Client: The site I care about has a single tryptophan, sitting on a helix. The target is 4a-hydroxytetrahydrobiopterin dehydratase from a Deltaproteobacteria bacterium: MQKTSDIDAMTTLTVSRDGLTREELAHELQLLGKRWSVVSGELRLELLGTMAKTGMVAAFAGALAEEINHHPRILLEYAGLRLMVHTQDATTVTVMDLVYAARLEQWLRSNTWPEKR

My starting design is a 66-residue minibinder: SEYTFSVEYRGDGGGYPPFTVKSRKEFDPELKEYILVAELSNSKEKITYYFKKEGNKYKLLKTEEN

Structure prediction before any mutation:
């Protein structure tokens, strides 16, 4: 996978089950921003907020999952939302995981959820 | 299409029913284009979000509670 220049370029990658190298992942994770991390081979999003905002995020994340045909685990918590995306049978973060995360992050930024929490 | 996910800590002291997201494309006669509609629901509540697609981005048009 060629390294992308920004989040918008990341959303245009061809979806695949290809794994990222450690170096590629570090690069793309930096572009995704501080609310994203890699935990146990999964891309993880953490948001703090009220149900009015986190519910909207969960609804969009679910609709996006159906559009891409790639489904995260979503957990609504007392003070926020946690989302984890991974590819079944993959040992590393894949291009599919990345495209999902990029699409969701792009939406978060354009819907008044700035890069910081 | 339909996607269900968990709610584990709502702060109400008990289990809260899991949410299902149902999504569809719907023609908006005022905008004269198709929009994305996502319904977040369980046995206790239902919230519908209406999004306009602008390229690869989605903009919230309105929210409805039922």
């Amino acid at each position: 996978m060629q390294k992308t220049s920004d989040i918008d370029a990341m959303t245009t990658l061809t979806v695949s089950r290809d794994g990222l190298t450690r170096e590629e992942l570090a690069h793309e994770l930096q572009l995704l921003g501080k609310r994203w991390s890699v935990v146990s081979g999964e891309l993880r999003l953490e948001l703090l907020g009220t149900m009015a905002k986190t519910g909207m995020v969960a609804a969009f994340a679910g609709a996006l999952a159906e559009e891409i045909n790639h489904h995260p685990r979503i957990l609504l918590e007392y003070a926020g939302l946690r989302l984890m995306v991974h590819t079944q049978d993959a040992t590393t973060v894949t291009v599919m995981d990345l495209v999902y995360a990029a699409r969701l992050e792009q939406w978060l930024r354009s819907n008044t959820w700035p890069e910081k929490r | 299409s339909e996607y269900t996910f968990s709610v584990e800590y709502r702060g109400d002291g008990g289990g809260y029913p899991p949410f299902t997201v149902k999504s569809r494309k719907e023609f908006d006669p005022e905008l004269k284009e198709y929009i994305l509609v996502a319904e977040l629901s369980n046995s206790k509540e239902k919230i519908t979000y209406y999004f306009k697609k602008e390229g690869n981005k989605y903009k919230l048009l309105k929210t409805e509670e039922n």

Consultant: That tryptophan is target W107, on a surface of helices, strands and loops that the binder meets with its own strands and N-terminal loop. Every structure and binding effect here is computed, not measured. Each variant is compared with the incumbent, the best design so far.

Client: Should the binder mutation F51M bind worse than the starting design?

Consultant: Yes, far worse, by prediction. Binder F51, on strand 4, rests against target F60 and W107. With methionine no reliable complex emerges, suggesting that this aromatic patch needs a ring.

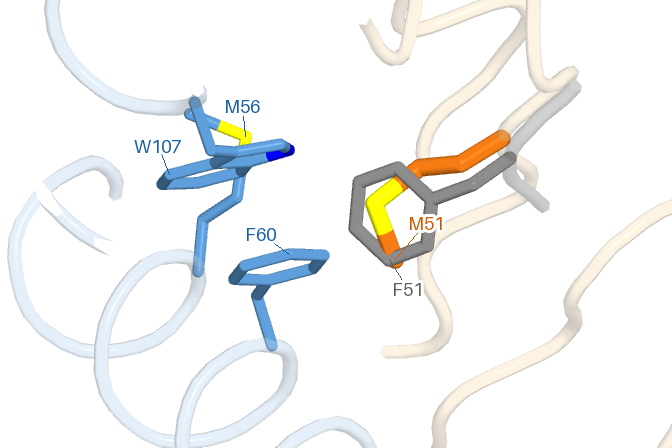
F51M beside target M56, F60 and W107, with the old side chain gray, the new orange and target residues blue. In every panel, a dashed line is a polar contact in that particular model; a bond that most other predictions lack is treated as absent in the text.

Client: What does V21A do to binding?

Consultant: It is predicted to weaken it greatly. Binder V21, on strand 2, covers target A59 and G62. Alanine yields no trustworthy pose, perhaps because it cannot reach such small residues.

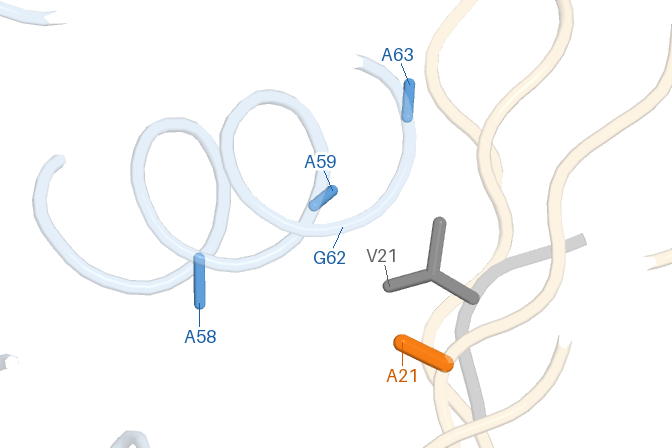
V21A with target A58, A59, G62 and A63.

Client: Would binding be better or worse after E8M?

Consultant: Worse, the model says. Position 8, on binder strand 1, keeps its backbone hydrogen bond to target L76 but stops touching L75. That loss may matter, though methionine also removes a charge.

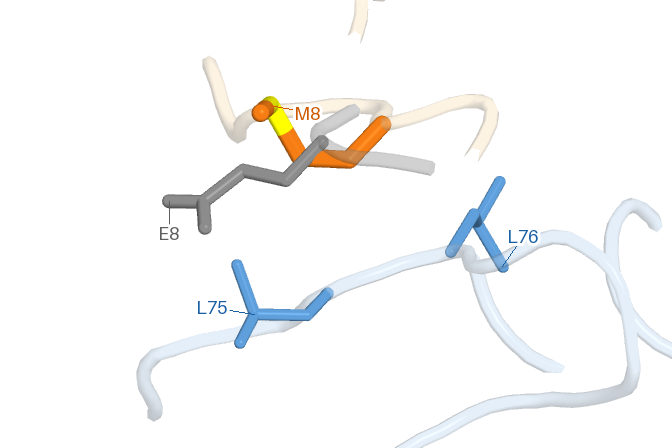
E8M with target L75 and L76.

Client: Should Y9M bind worse than the incumbent?

Consultant: No, it should be about the same. This strand 1 position trades a backbone hydrogen bond with target Y78 for packing against it, apparently an even exchange.

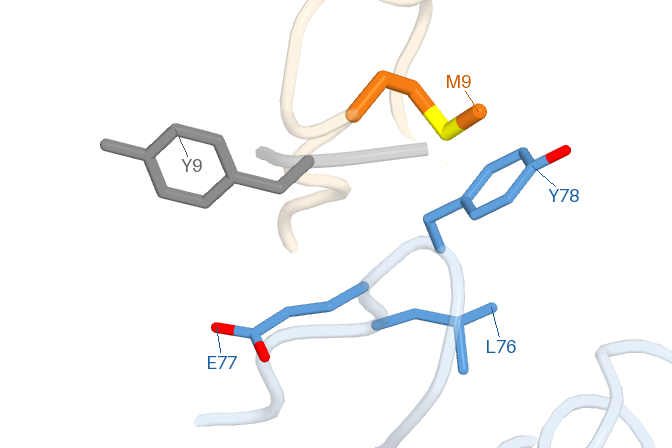
Y9M with target L76, E77 and Y78.

Client: What does Y49M do?

Consultant: It sharply weakens predicted binding. Binder Y49, on strand 4, lies across target G55, M56 and A59 and hydrogen bonds to the M56 backbone. Methionine, with neither ring nor hydroxyl, leaves the placement uncertain.

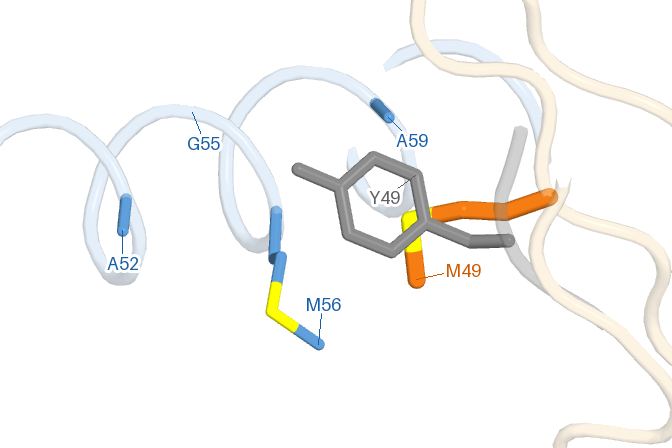
Y49M with target A52, G55, M56 and A59.

Client: Better or worse after Y49R?

Consultant: Worse, in the prediction. Arginine retains only the packing on target M56, and the binder shifts. Both replacements suggest that a broad ring suits this flat stretch of helix better than a flexible chain.

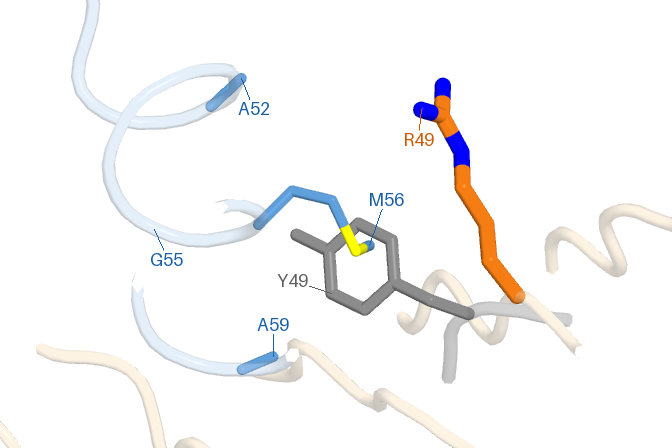
Y49R with target A52, G55, M56 and A59.

Client: Would Y58L bind worse?

Consultant: Yes, it is expected to be far worse. Binder Y58, on strand 5, touches target F60 and hydrogen bonds to E67, while its backbone bonds to W107 and N111. Leucine gives no dependable pose, possibly for want of tyrosine's reach and hydroxyl.

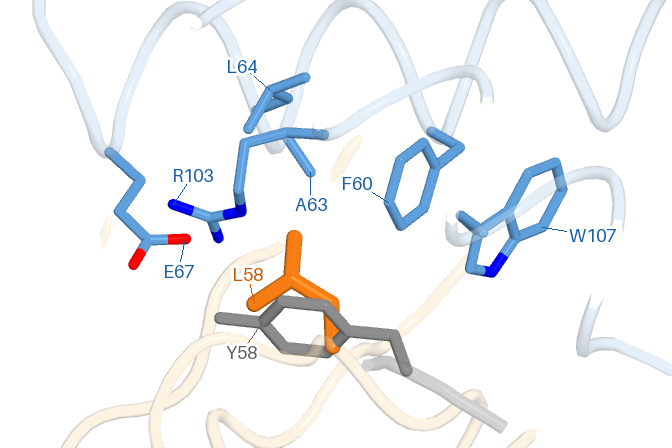
Y58L with target F60, A63, L64, E67, R103 and W107.

Client: What does E2L do?

Consultant: It weakens modelled binding. Binder E2, in the N-terminal loop, only grazes target E66, and leucine finds no lasting partner. Nearby, binder S1 and Y3 lose contacts while strand 1 gains some, so the cause is unclear.

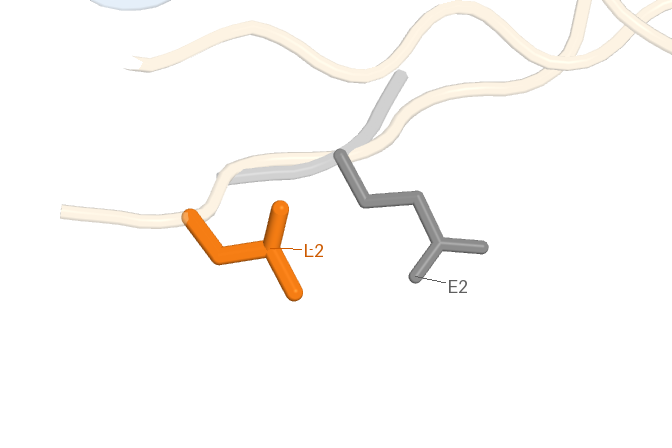
E2L, with the old binder laid onto the new pose and no target residue close enough to draw.

Client: Better or worse after F5Q?

Consultant: Better, by prediction, so it becomes the incumbent. Binder F5, in the same loop, packs against target A58, I74 and L76. Glutamine keeps the I74 contact and hydrogen bonds to the backbone of P72. Binder S1 lets go of target E66, but binder V7 and Y9 gain packing, and E8 gains a backbone bond to target I74. Removing the ring may let the strands pair more fully.

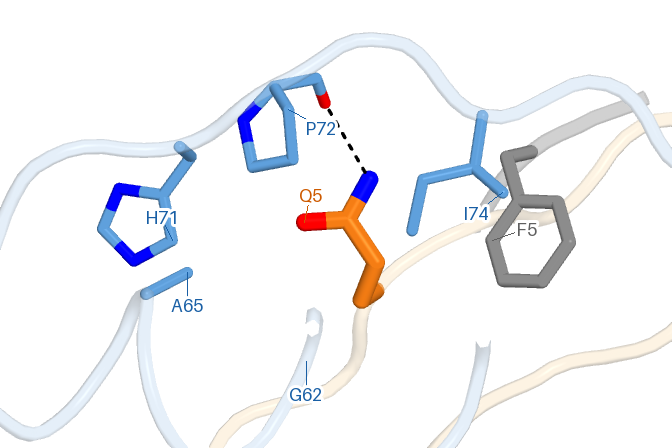
F5Q with target G62, A65, H71, P72 and I74, the old binder laid onto the new pose.

Client: Should adding L60F make binding worse?

Consultant: No, it should bind better, and it joins F5Q in the incumbent. Binder L60, on strand 5, now only brushes target M56. Phenylalanine packs against it and makes a backbone hydrogen bond to target N111. Closer nonpolar contact may outweigh the lost salt bridge between binder K53 and target E67.

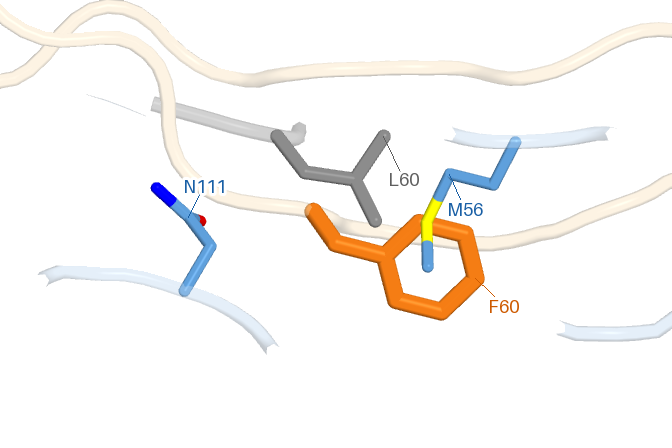
L60F with target M56 and N111.

Client: What does E8Y do?

Consultant: It greatly weakens computed binding. In the incumbent, binder E8 forms a salt bridge with target R73, touches L75 and pairs its backbone with I74 and L76. Tyrosine merely skims L76, and binder Q5 loses packing too. Glutamate seems to fit this strand edge better than either uncharged replacement.

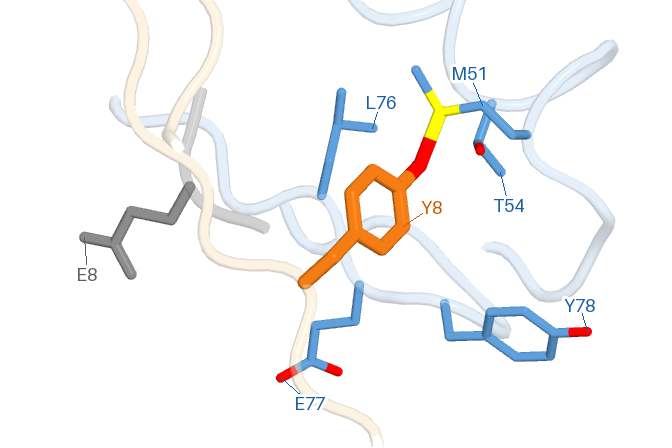
E8Y with target M51, T54, L76, E77 and Y78, the old binder laid onto the new pose.

Client: Better or worse after K59Y?

Consultant: Neither, it should be similar. Binder K59, on strand 5, hydrogen bonds to the backbone of target S110, whereas tyrosine hardly reaches S110 or W107. Salt bridges gained elsewhere with target E67 may compensate. K59 stays.

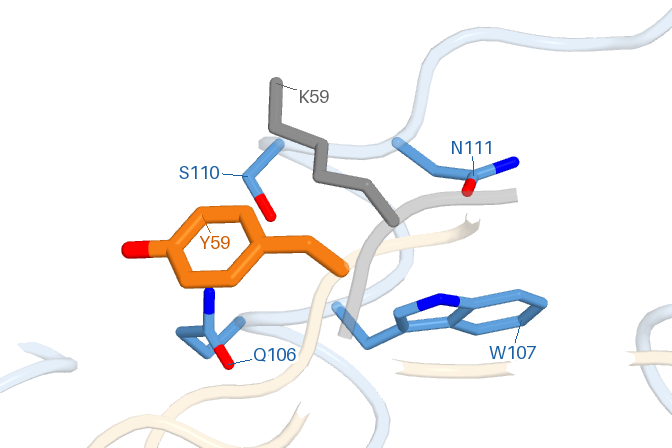
K59Y with target Q106, W107, S110 and N111.

Client: Should F19Y bind worse?

Consultant: No, the prediction is about level, so F19 stays. Either ring on binder strand 2 contacts target M51 and L76, and the hydroxyl adds no evident interaction.

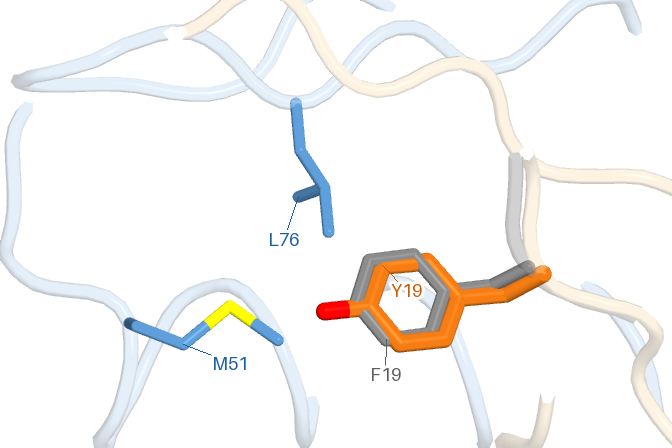
F19Y with target M51 and L76.

Client: What does F60I do in the binder?

Consultant: Nothing notable; predicted binding holds steady. Isoleucine preserves the packing on target M56 and the backbone bond to N111, so aromaticity looks unnecessary here. The incumbent keeps phenylalanine.

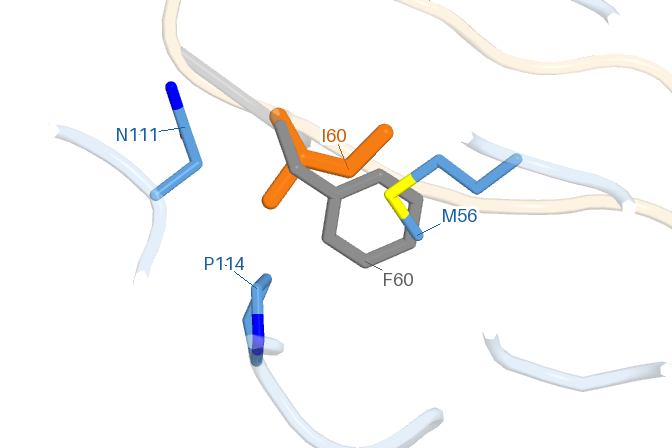
F60I with target M56, N111 and P114.

Client: Better or worse after A38G?

Consultant: Far worse, the model indicates. Binder A38, on strand 3, sits against target A59. Glycine nearly loses that contact, and binder Q5 and V7 lose some packing. Removing the methyl probably leaves a gap and may loosen the strand.

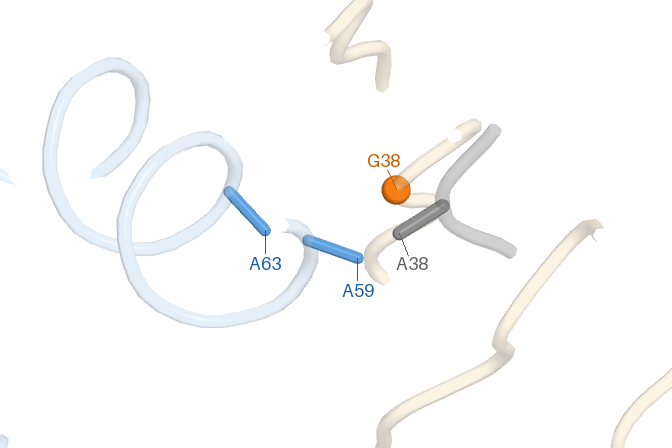
A38G with target A59 and A63.

Client: Would L40R bind worse?

Consultant: Yes, far worse is the prediction. Binder L40, also on strand 3, covers target G55. Arginine touches both G55 and A59, but binder E8 loses its salt bridge to target R73. A long, charged side chain probably fits this nonpolar patch poorly.

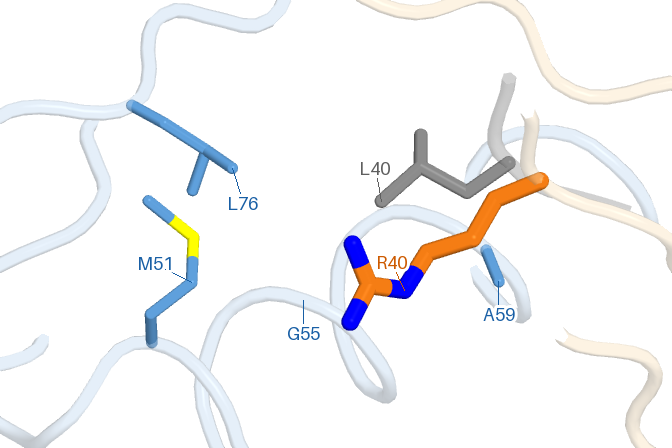
L40R with target M51, G55, A59 and L76.

Client: What does F51Y do?

Consultant: It strengthens predicted binding and is kept. The ring still packs on target M56, F60 and W107, and tyrosine adds hydrogen bonds to the backbone of M56 and F60. Binder K25 gains a salt bridge with target E67, while binder Y49 and Y58 each lose a hydrogen bond. Unlike methionine, tyrosine preserves the ring, and its hydroxyl plausibly supplies the gain.

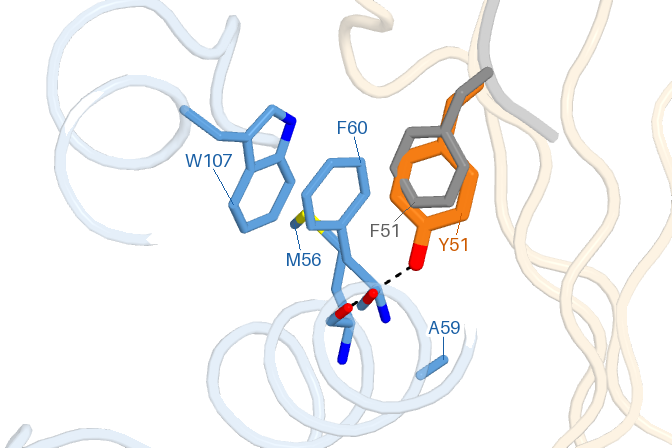
F51Y with target M56, A59, F60 and W107.

Client: Which design comes out best overall?

Consultant: F5Q/L60F/F51Y, which is predicted to bind far better than the start, with a confidently modelled interface: SEYTQSVEYRGDGGGYPPFTVKSRKEFDPELKEYILVAELSNSKEKITYYYKKEGNKYKFLKTEEN

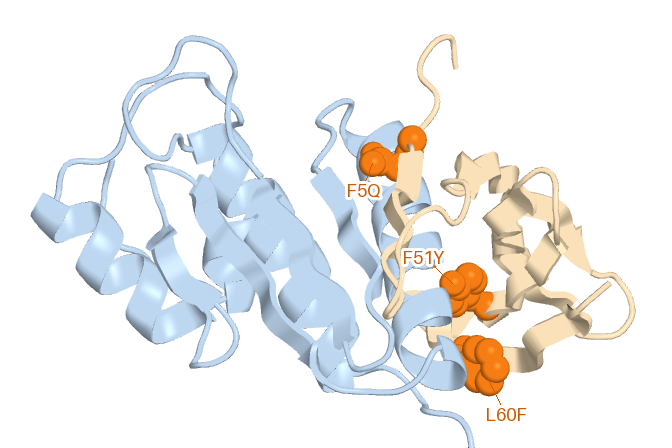
The final complex, target pale blue and binder pale orange, with side chains that differ from the start as orange spheres.

Client: What does this target want from a binder?

Consultant: The predictions favor aromatic rings over the target's nonpolar helical face: tyrosine at binder 51, against target M56, F60 and W107, and tyrosines retained at binder 49 and 58. Binder V21, A38 and L40 supply compact nonpolar cover for the target's glycines and alanines. At binder 60, phenylalanine or isoleucine suits target M56.

Along the target's strand edge, they favor backbone pairing, with glutamine at binder 5 reaching target P72 and glutamate at binder 8 meeting target R73. Binder positions 9, 19 and 59 tolerate the changes tried.

They argue against removing the rings at binder 49, 51 or 58, shrinking 21 or 38, placing arginine at 40, or giving the glutamates at 2 and 8 greasy replacements.